Biochemist: The target is a nuclear transport factor 2 family protein from Sphingomonas.

Target sequence: MIHRPWTGWVCLIAALLPLSAASAQTIPTDEPLALVTRFETARRDFDPVMLAATLSSDFVEISPRGEVDPRDKVLGFYDPAHKSPVPRMESDEPTVRLVSDIALMTRRLSIILPGAGGKRSVRVLYVAHREKAGWKLVSAQYTPIPPEPTK

Starting minibinder: MSWDEEAEEVVERAAKRLEKKLIEELKEVEDEKERKRNLKEGRKLIKKSKQGMKIFFSIDQISVEELVAIVMGLVREAL

Predicted starting complex, target first:
Amino acid sequence: MIHRPWTGWVCLIAALLPLSAASAQTIPTDEPLALVTRFETARRDFDPVMLAATLSSDFVEISPRGEVDPRDKVLGFYDPAHKSPVPRMESDEPTVRLVSDIALMTRRLSIILPGAGGKRSVRVLYVAHREKAGWKLVSAQYTPIPPEPTK
Amino acid sequence: MSWDEEAEEVVERAAKRLEKKLIEELKEVEDEKERKRNLKEGRKLIKKSKQGMKIFFSIDQISVEELVAIVMGLVREAL
Repeated sequence: MIHRPWTGWVCLIAALLPLSAASAQTIPTDEPLALVTRFETARRDFDPVMLAATLSSDFVEISPRGEVDPRDKVLGFYDPAHKSPVPRMESDEPTVRLVSDIALMTRRLSIILPGAGGKRSVRVLYVAHREKAGWKLVSAQYTPIPPEPTK
Repeated sequence: MSWDEEAEEVVERAAKRLEKKLIEELKEVEDEKERKRNLKEGRKLIKKSKQGMKIFFSIDQISVEELVAIVMGLVREAL
């Protein structure tokens, strides 16, 4: 049985946002951050060729609900025939840290609800590894951020 | 029931509500040709949005009502 990992679409959120990349473009971190931008853009555009180019051979994605999706399932989810319209989204709170050949990158990804509905957000951790051919994503994991209580 | 089955049920429920809202809002369009064209395009867009609705439901904090609101906003913008 093939599970379609519909949680892989959560990353579509970040590809439409105004770039805070200018603030995140420190000299040692610009290449892995550009990799994340290509990954998010490929998902937004349902471009599995570009998406595959960003992924290591052993890439896995861990959904907000704890499901583990291997590389081929993630690629299959982005069949261009299923391209969906993209809602208003934000990306903020970027962090980046290099540990040897590993880049650890986080950000908050948000869908903007219409009207006065506020936001619904996840925190993503992207892990990238510096390979011979360049940086590749080895994993993405998403943790839901509970909405703030209204008072 | 598995997560994938739950998501499919939620998305189908949202799609039914979206169709009802689309029909209701198009009652305000007096020109019959325009209403029929917008209904056809709106239904197409609701169908195309099902994959996206699965994604938004996965965030665990988005209700069926919120899915409907998001997609209806996209439909209104496209029409």

Structural biologist: All structures and binding outcomes here are computed predictions, not measurements.

Biochemist: Does the binder bind better with Gln51→Arg?

Structural biologist: No, it is predicted to bind worse. Gln51, in the binder's second helix, rests against target Phe77 and His82. With arginine the binder cannot be placed reliably, so a poor fit for the longer, charged side chain is only an inference. The starting design remains our template.

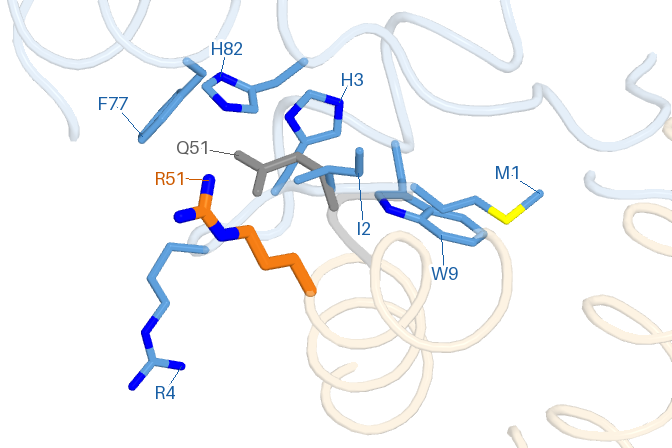
Gln51→Arg, with the old side chain gray, the new one orange and target residues, including Phe77 and His82, blue. Here and below, any dashes link polar atoms that lie close in one sampled model; the text counts only contacts that most of the models share.

Biochemist: Is Phe56→Trp favourable or unfavourable for binding?

Structural biologist: Strongly favourable in the prediction. On helix 2, phenylalanine meets target Pro87 and Ile111. Tryptophan keeps both and reaches Met89, suggesting that its larger ring covers this hydrophobic patch more fully. Other contacts shift too: binder Ile62 replaces Ile59 against target Ile111, and binder Gln61 loses a backbone hydrogen bond to target Arg120. This variant becomes the template.

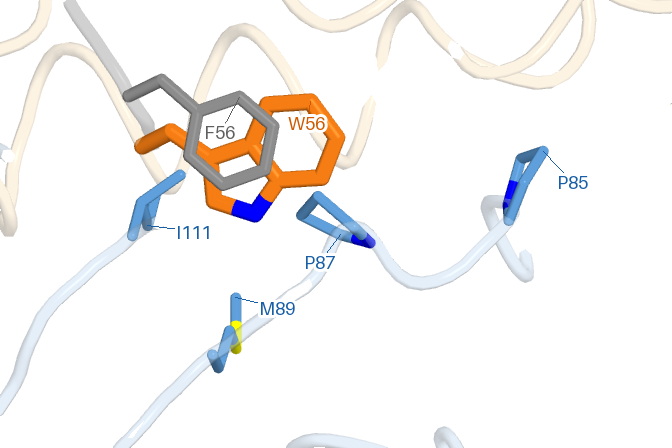
Phe56→Trp beside target Pro85, Pro87, Met89 and Ile111.

Biochemist: Say we introduce Gln51→Leu. Gain, loss or no real change?

Structural biologist: A large predicted loss, so glutamine stays. In this template it lies against target Phe46 and His82 and hydrogen-bonds to the Phe77 backbone. Leucine's branched, nonpolar side chain cannot make that bond, which may matter, but there is no trustworthy bound arrangement to inspect.

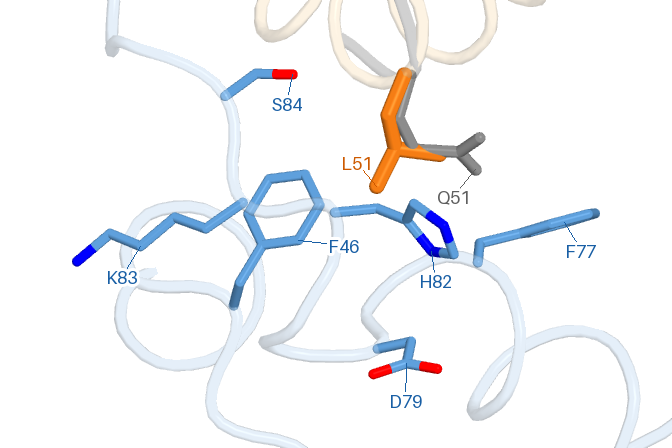
Gln51→Leu overlaid on the earlier design's pose, near target Phe46, Phe77 and His82.

Biochemist: Does Trp3→Tyr + Ile62→Leu raise binding?

Structural biologist: It does in the model, and both are carried forward. Position 3, in helix 1, still touches target Arg65 and Glu67, while position 62, in a loop, still touches target Ile111 and Arg120. These unchanged contacts don't explain the gain, and neither substitution can be credited alone.

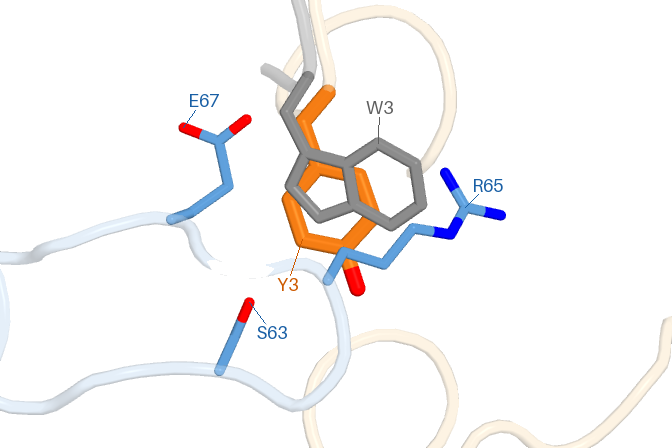
Trp3→Tyr with target Ser63, Arg65 and Glu67.

Biochemist: Is binding better with Leu62→Ser + Ile70→Ser?

Structural biologist: No, it is expected to be far worse, and the template stands. Binder Leu62 contacts target Ile111 and Arg120; Ile70, on binder helix 3, contacts target Ile111 and Leu113. Small, polar serines probably strip away this hydrophobic cover, though the variant's placement is uncertain and the two effects are inseparable.

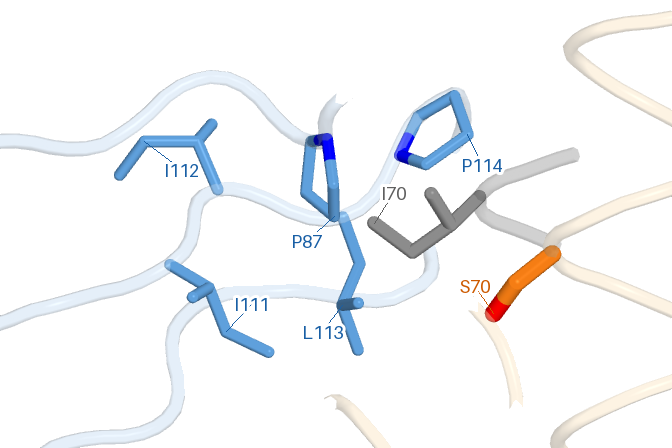
Ile70→Ser near target Pro87, Ile111 and Leu113.

Biochemist: Would Asp60→Phe be favourable or unfavourable?

Structural biologist: Favourable, as modelled. At the end of helix 2, aspartate touches only target Ile111. Phenylalanine also reaches Met89, Leu109, Ser110, Arg120, Ser121 and Val122 across the target's strands. A ring plausibly suits this largely nonpolar surface better than a carboxylate, which is costly to remove from water. Binder Tyr3 also gains a backbone hydrogen bond to target Glu67. Phe60 joins the template.

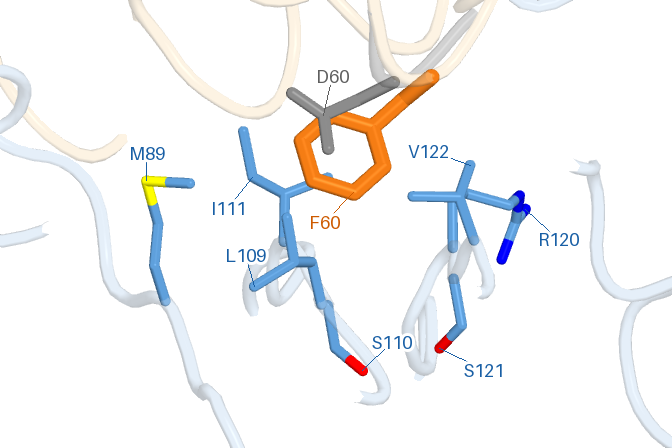
Asp60→Phe among target Met89, Leu109, Ile111, Arg120 and Val122.

Biochemist: Suppose we make Asp4→Glu. Gain, loss or neither?

Structural biologist: No real change is predicted. Either acid on helix 1 forms a salt bridge with target Lys73. Glutamate avoids a close approach to the like-charged target Glu67, but without evident benefit, so Asp4 stays.

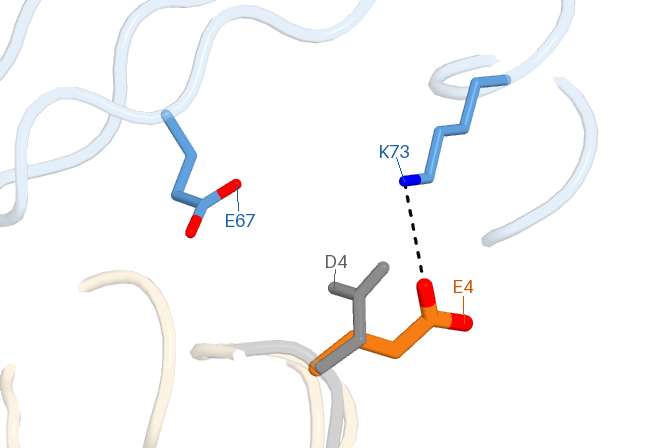
Asp4→Glu with target Glu67 and Lys73.

Biochemist: Tell me whether Ala69→Lys raises binding.

Structural biologist: It doesn't; computed binding is flat. Both side chains meet target Pro114 from helix 3, and lysine's charge finds no partner. The template keeps alanine.

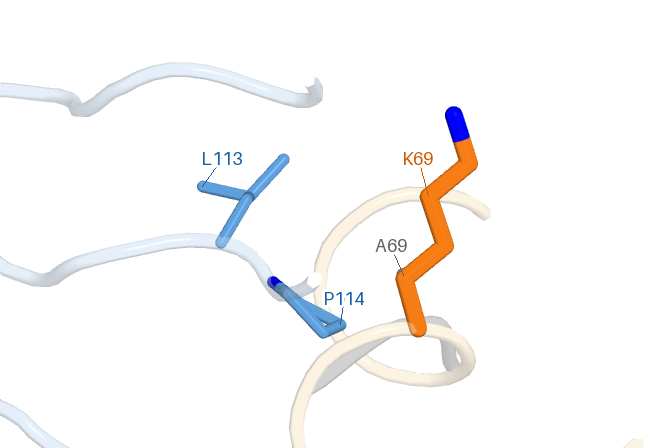
Ala69→Lys beside target Leu113 and Pro114.

Biochemist: Does the binder do better with Lys50→Thr?

Structural biologist: No, about the same in the prediction. This helix 2 position only grazes target Ser84 with either residue, so there is presumably little to lose or gain. Lys50 remains.

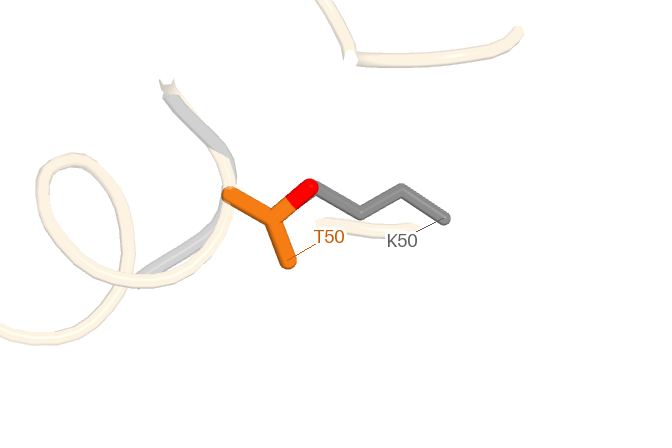
Lys50→Thr, with no target residue near enough to be drawn.

Biochemist: Is Gln51→Gly + Phe60→Trp favourable or unfavourable?

Structural biologist: Neither; it looks neutral in the model and isn't adopted. Glycine gives up glutamine's packing and hydrogen bond, merely brushing target His82 and Ser84. Tryptophan keeps phenylalanine's contacts and adds hydrogen bonds to the backbones of target Leu109 and Arg120. A gain may offset a loss, or glycine may simply fit where arginine and leucine do not.

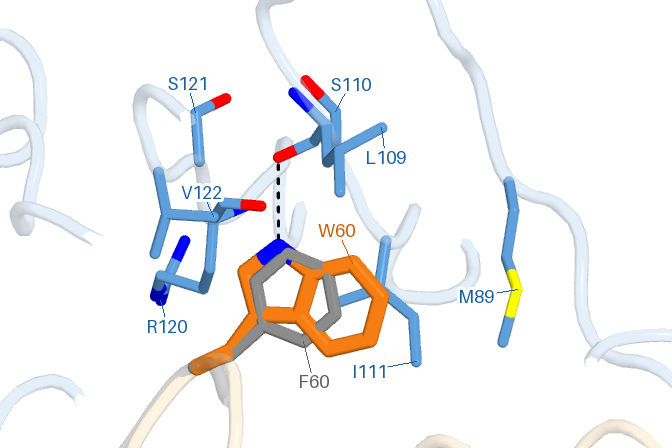
Phe60→Trp among target Met89, Leu109, Ile111 and Arg120.

Biochemist: With Tyr3→Phe, is there a gain, a loss or no real change?

Structural biologist: No real change in expected binding. The ring still lies against target Arg65 and Glu67, while the Ser63 contact and the backbone hydrogen bond to Glu67 disappear, suggesting that they contribute little. Tyr3 is retained.

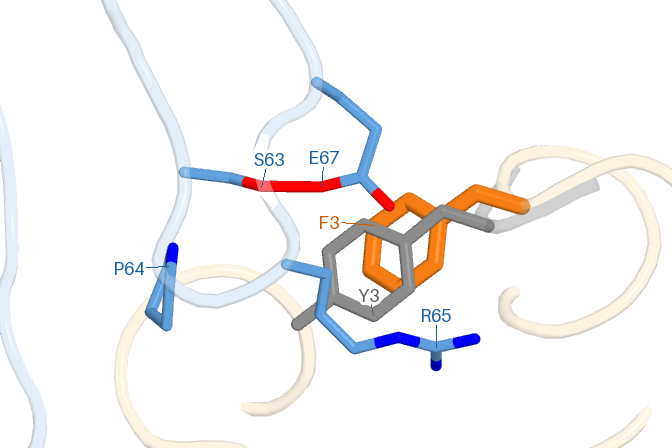
Tyr3→Phe near target Ser63, Pro64, Arg65 and Glu67.

Biochemist: Does Glu66→Asp strengthen binding?

Structural biologist: It doesn't; predicted binding holds level. The shorter acid on helix 3 loses some packing against target Arg120 but preserves their salt bridge and its contact with target Leu113. Either length seems adequate, and Glu66 stays.

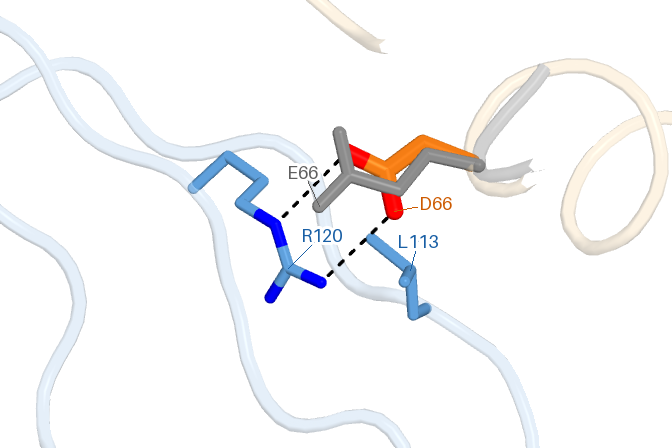
Glu66→Asp with target Leu113 and Arg120.

Biochemist: Is binding any better with Lys50→Arg + Glu66→Asp?

Structural biologist: No, it is computed to be about the same. Arginine, like lysine, only skims target Ser84, and aspartate again pairs with target Arg120. Both substitutions conserve charge, and neither enters the template.

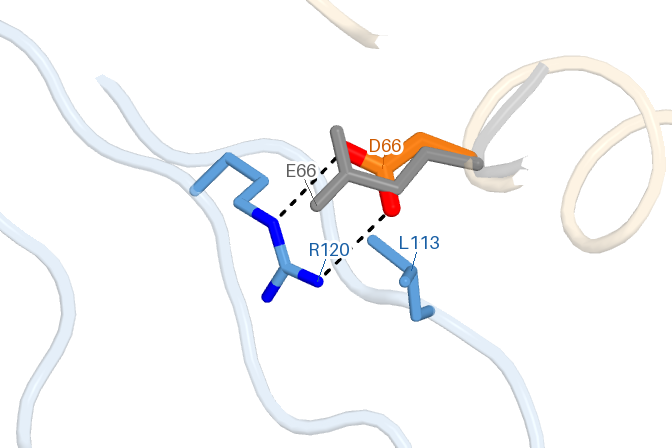
Glu66→Asp in the paired variant, beside target Leu113 and Arg120.

Biochemist: Would you call Ser58→Met favourable or unfavourable?

Structural biologist: Neither; the prediction is neutral. Serine on helix 2 sits at the fringe of target Ser63 and Pro64, whereas methionine reaches target Phe77. The cost of ordering a flexible side chain may cancel that new contact. Ser58 remains.

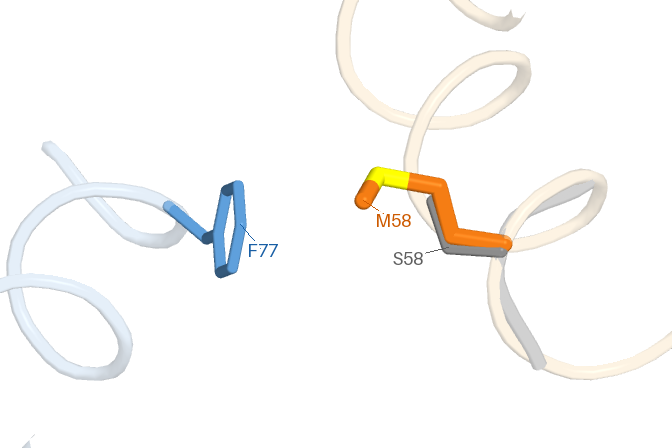
Ser58→Met beside target Phe77.

Biochemist: Say we put in Tyr3→Asn. Gain, loss or no real change?

Structural biologist: No real change, as modelled. Asparagine loses the contact with target Ser63 and the backbone bond to Glu67, but still touches Arg65 and Glu67 and hydrogen-bonds to Arg65. A ring appears optional here, though the template keeps tyrosine.

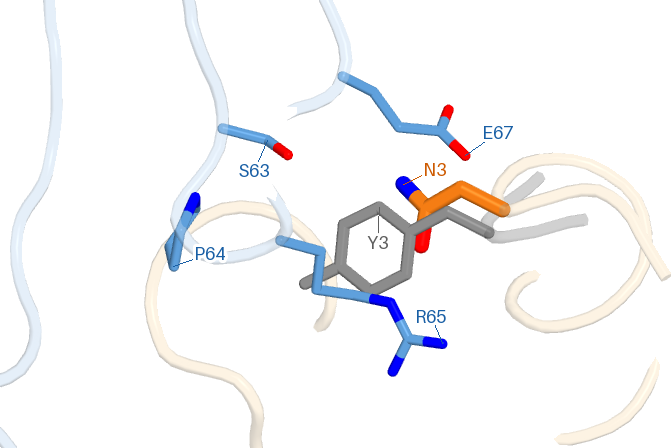
Tyr3→Asn near target Ser63, Pro64, Arg65 and Glu67.

Biochemist: Does Leu45→Tyr raise binding?

Structural biologist: It doesn't; expected binding is flat. Both residues rest on target Pro85 from helix 2, while binder Leu74 trades target Pro85 for Pro87. The extra bulk seems only to redistribute packing, and Leu45 stays.

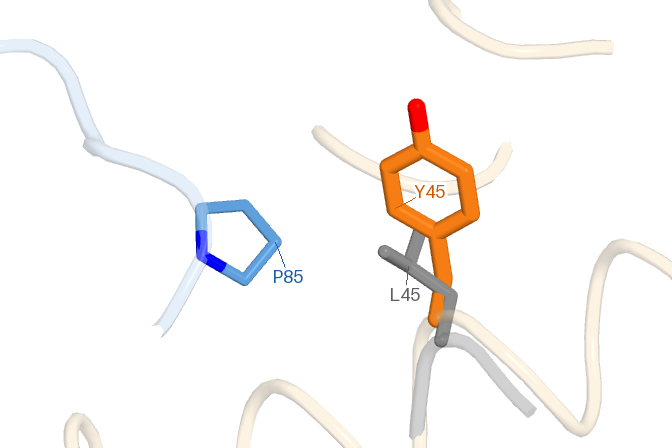
Leu45→Tyr beside target Pro85.

Biochemist: Does the binder hold the target better with Ser49→Ala?

Structural biologist: No, about the same by prediction. Serine on helix 2 scarcely reaches target Ser84 and Pro85. Alanine settles against Pro85, apparently too small a contact to matter, so the template is unchanged.

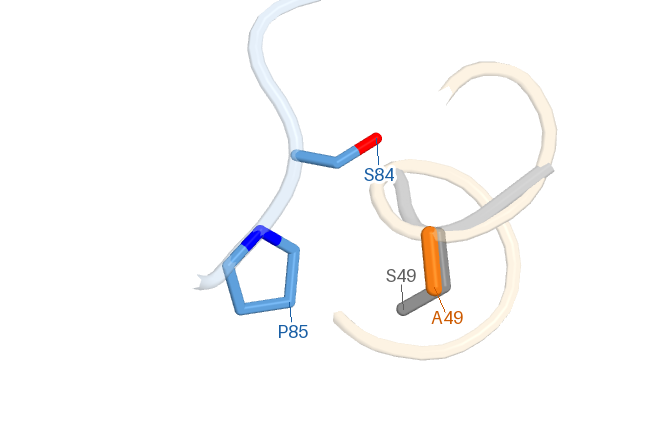
Ser49→Ala with target Ser84 and Pro85.

Biochemist: Is Phe60→Tyr favourable or unfavourable?

Structural biologist: Neither; it is modelled as neutral. Tyrosine covers the same target strand residues except Met89, and its hydroxyl adds no hydrogen bond to the target. The shared ring probably does the work, and Phe60 stays.

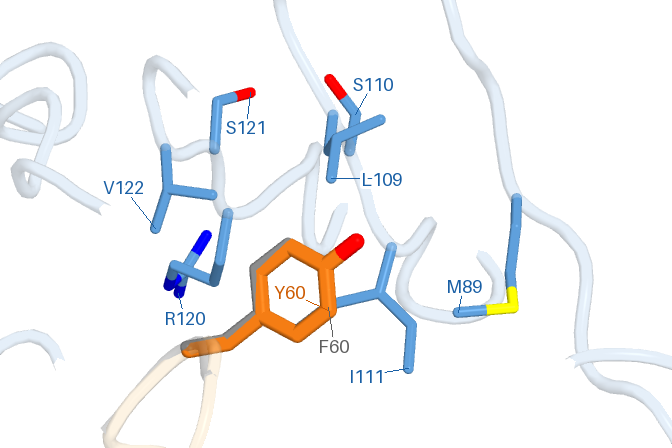
Phe60→Tyr among target Met89, Leu109, Ile111 and Val122.

Biochemist: Which design ranks best overall?

Structural biologist: The one carrying Trp3→Tyr + Phe56→Trp + Asp60→Phe + Ile62→Leu. It is predicted to bind far better than the start, with a confidently modelled interface.

Its sequence: MSYDEEAEEVVERAAKRLEKKLIEELKEVEDEKERKRNLKEGRKLIKKSKQGMKIWFSIFQLSVEELVAIVMGLVREAL

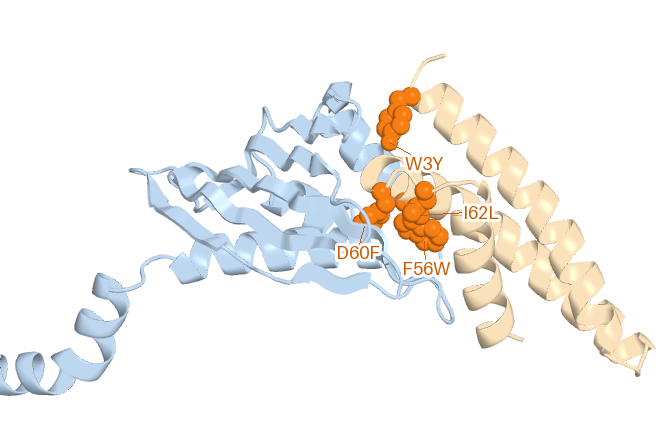
The whole final complex, with the target pale blue, the binder pale orange and side chains that differ from the start as orange spheres.

Biochemist: What does this target want from a binder?

Structural biologist: The predictions favour hydrophobic cover around target Ile111. That means tryptophan at binder position 56, an aromatic ring at 60, and aliphatic side chains such as Leu62 and Ile70. They also favour keeping binder Gln51, which hydrogen-bonds to the target's Phe77 backbone; glycine is seen to be tolerated there only alongside Trp60.

Around that core, either acid at binder positions 4 and 66 maintains the salt bridges to target Lys73 and Arg120, respectively. Binder position 3 accepts tyrosine, phenylalanine or asparagine, and the substitutions at 45, 49, 50, 58 and 69 make little predicted difference, even when they add a contact.

The predictions argue against arginine or leucine at binder position 51, aspartate at 60, and serines at 62 and 70 together.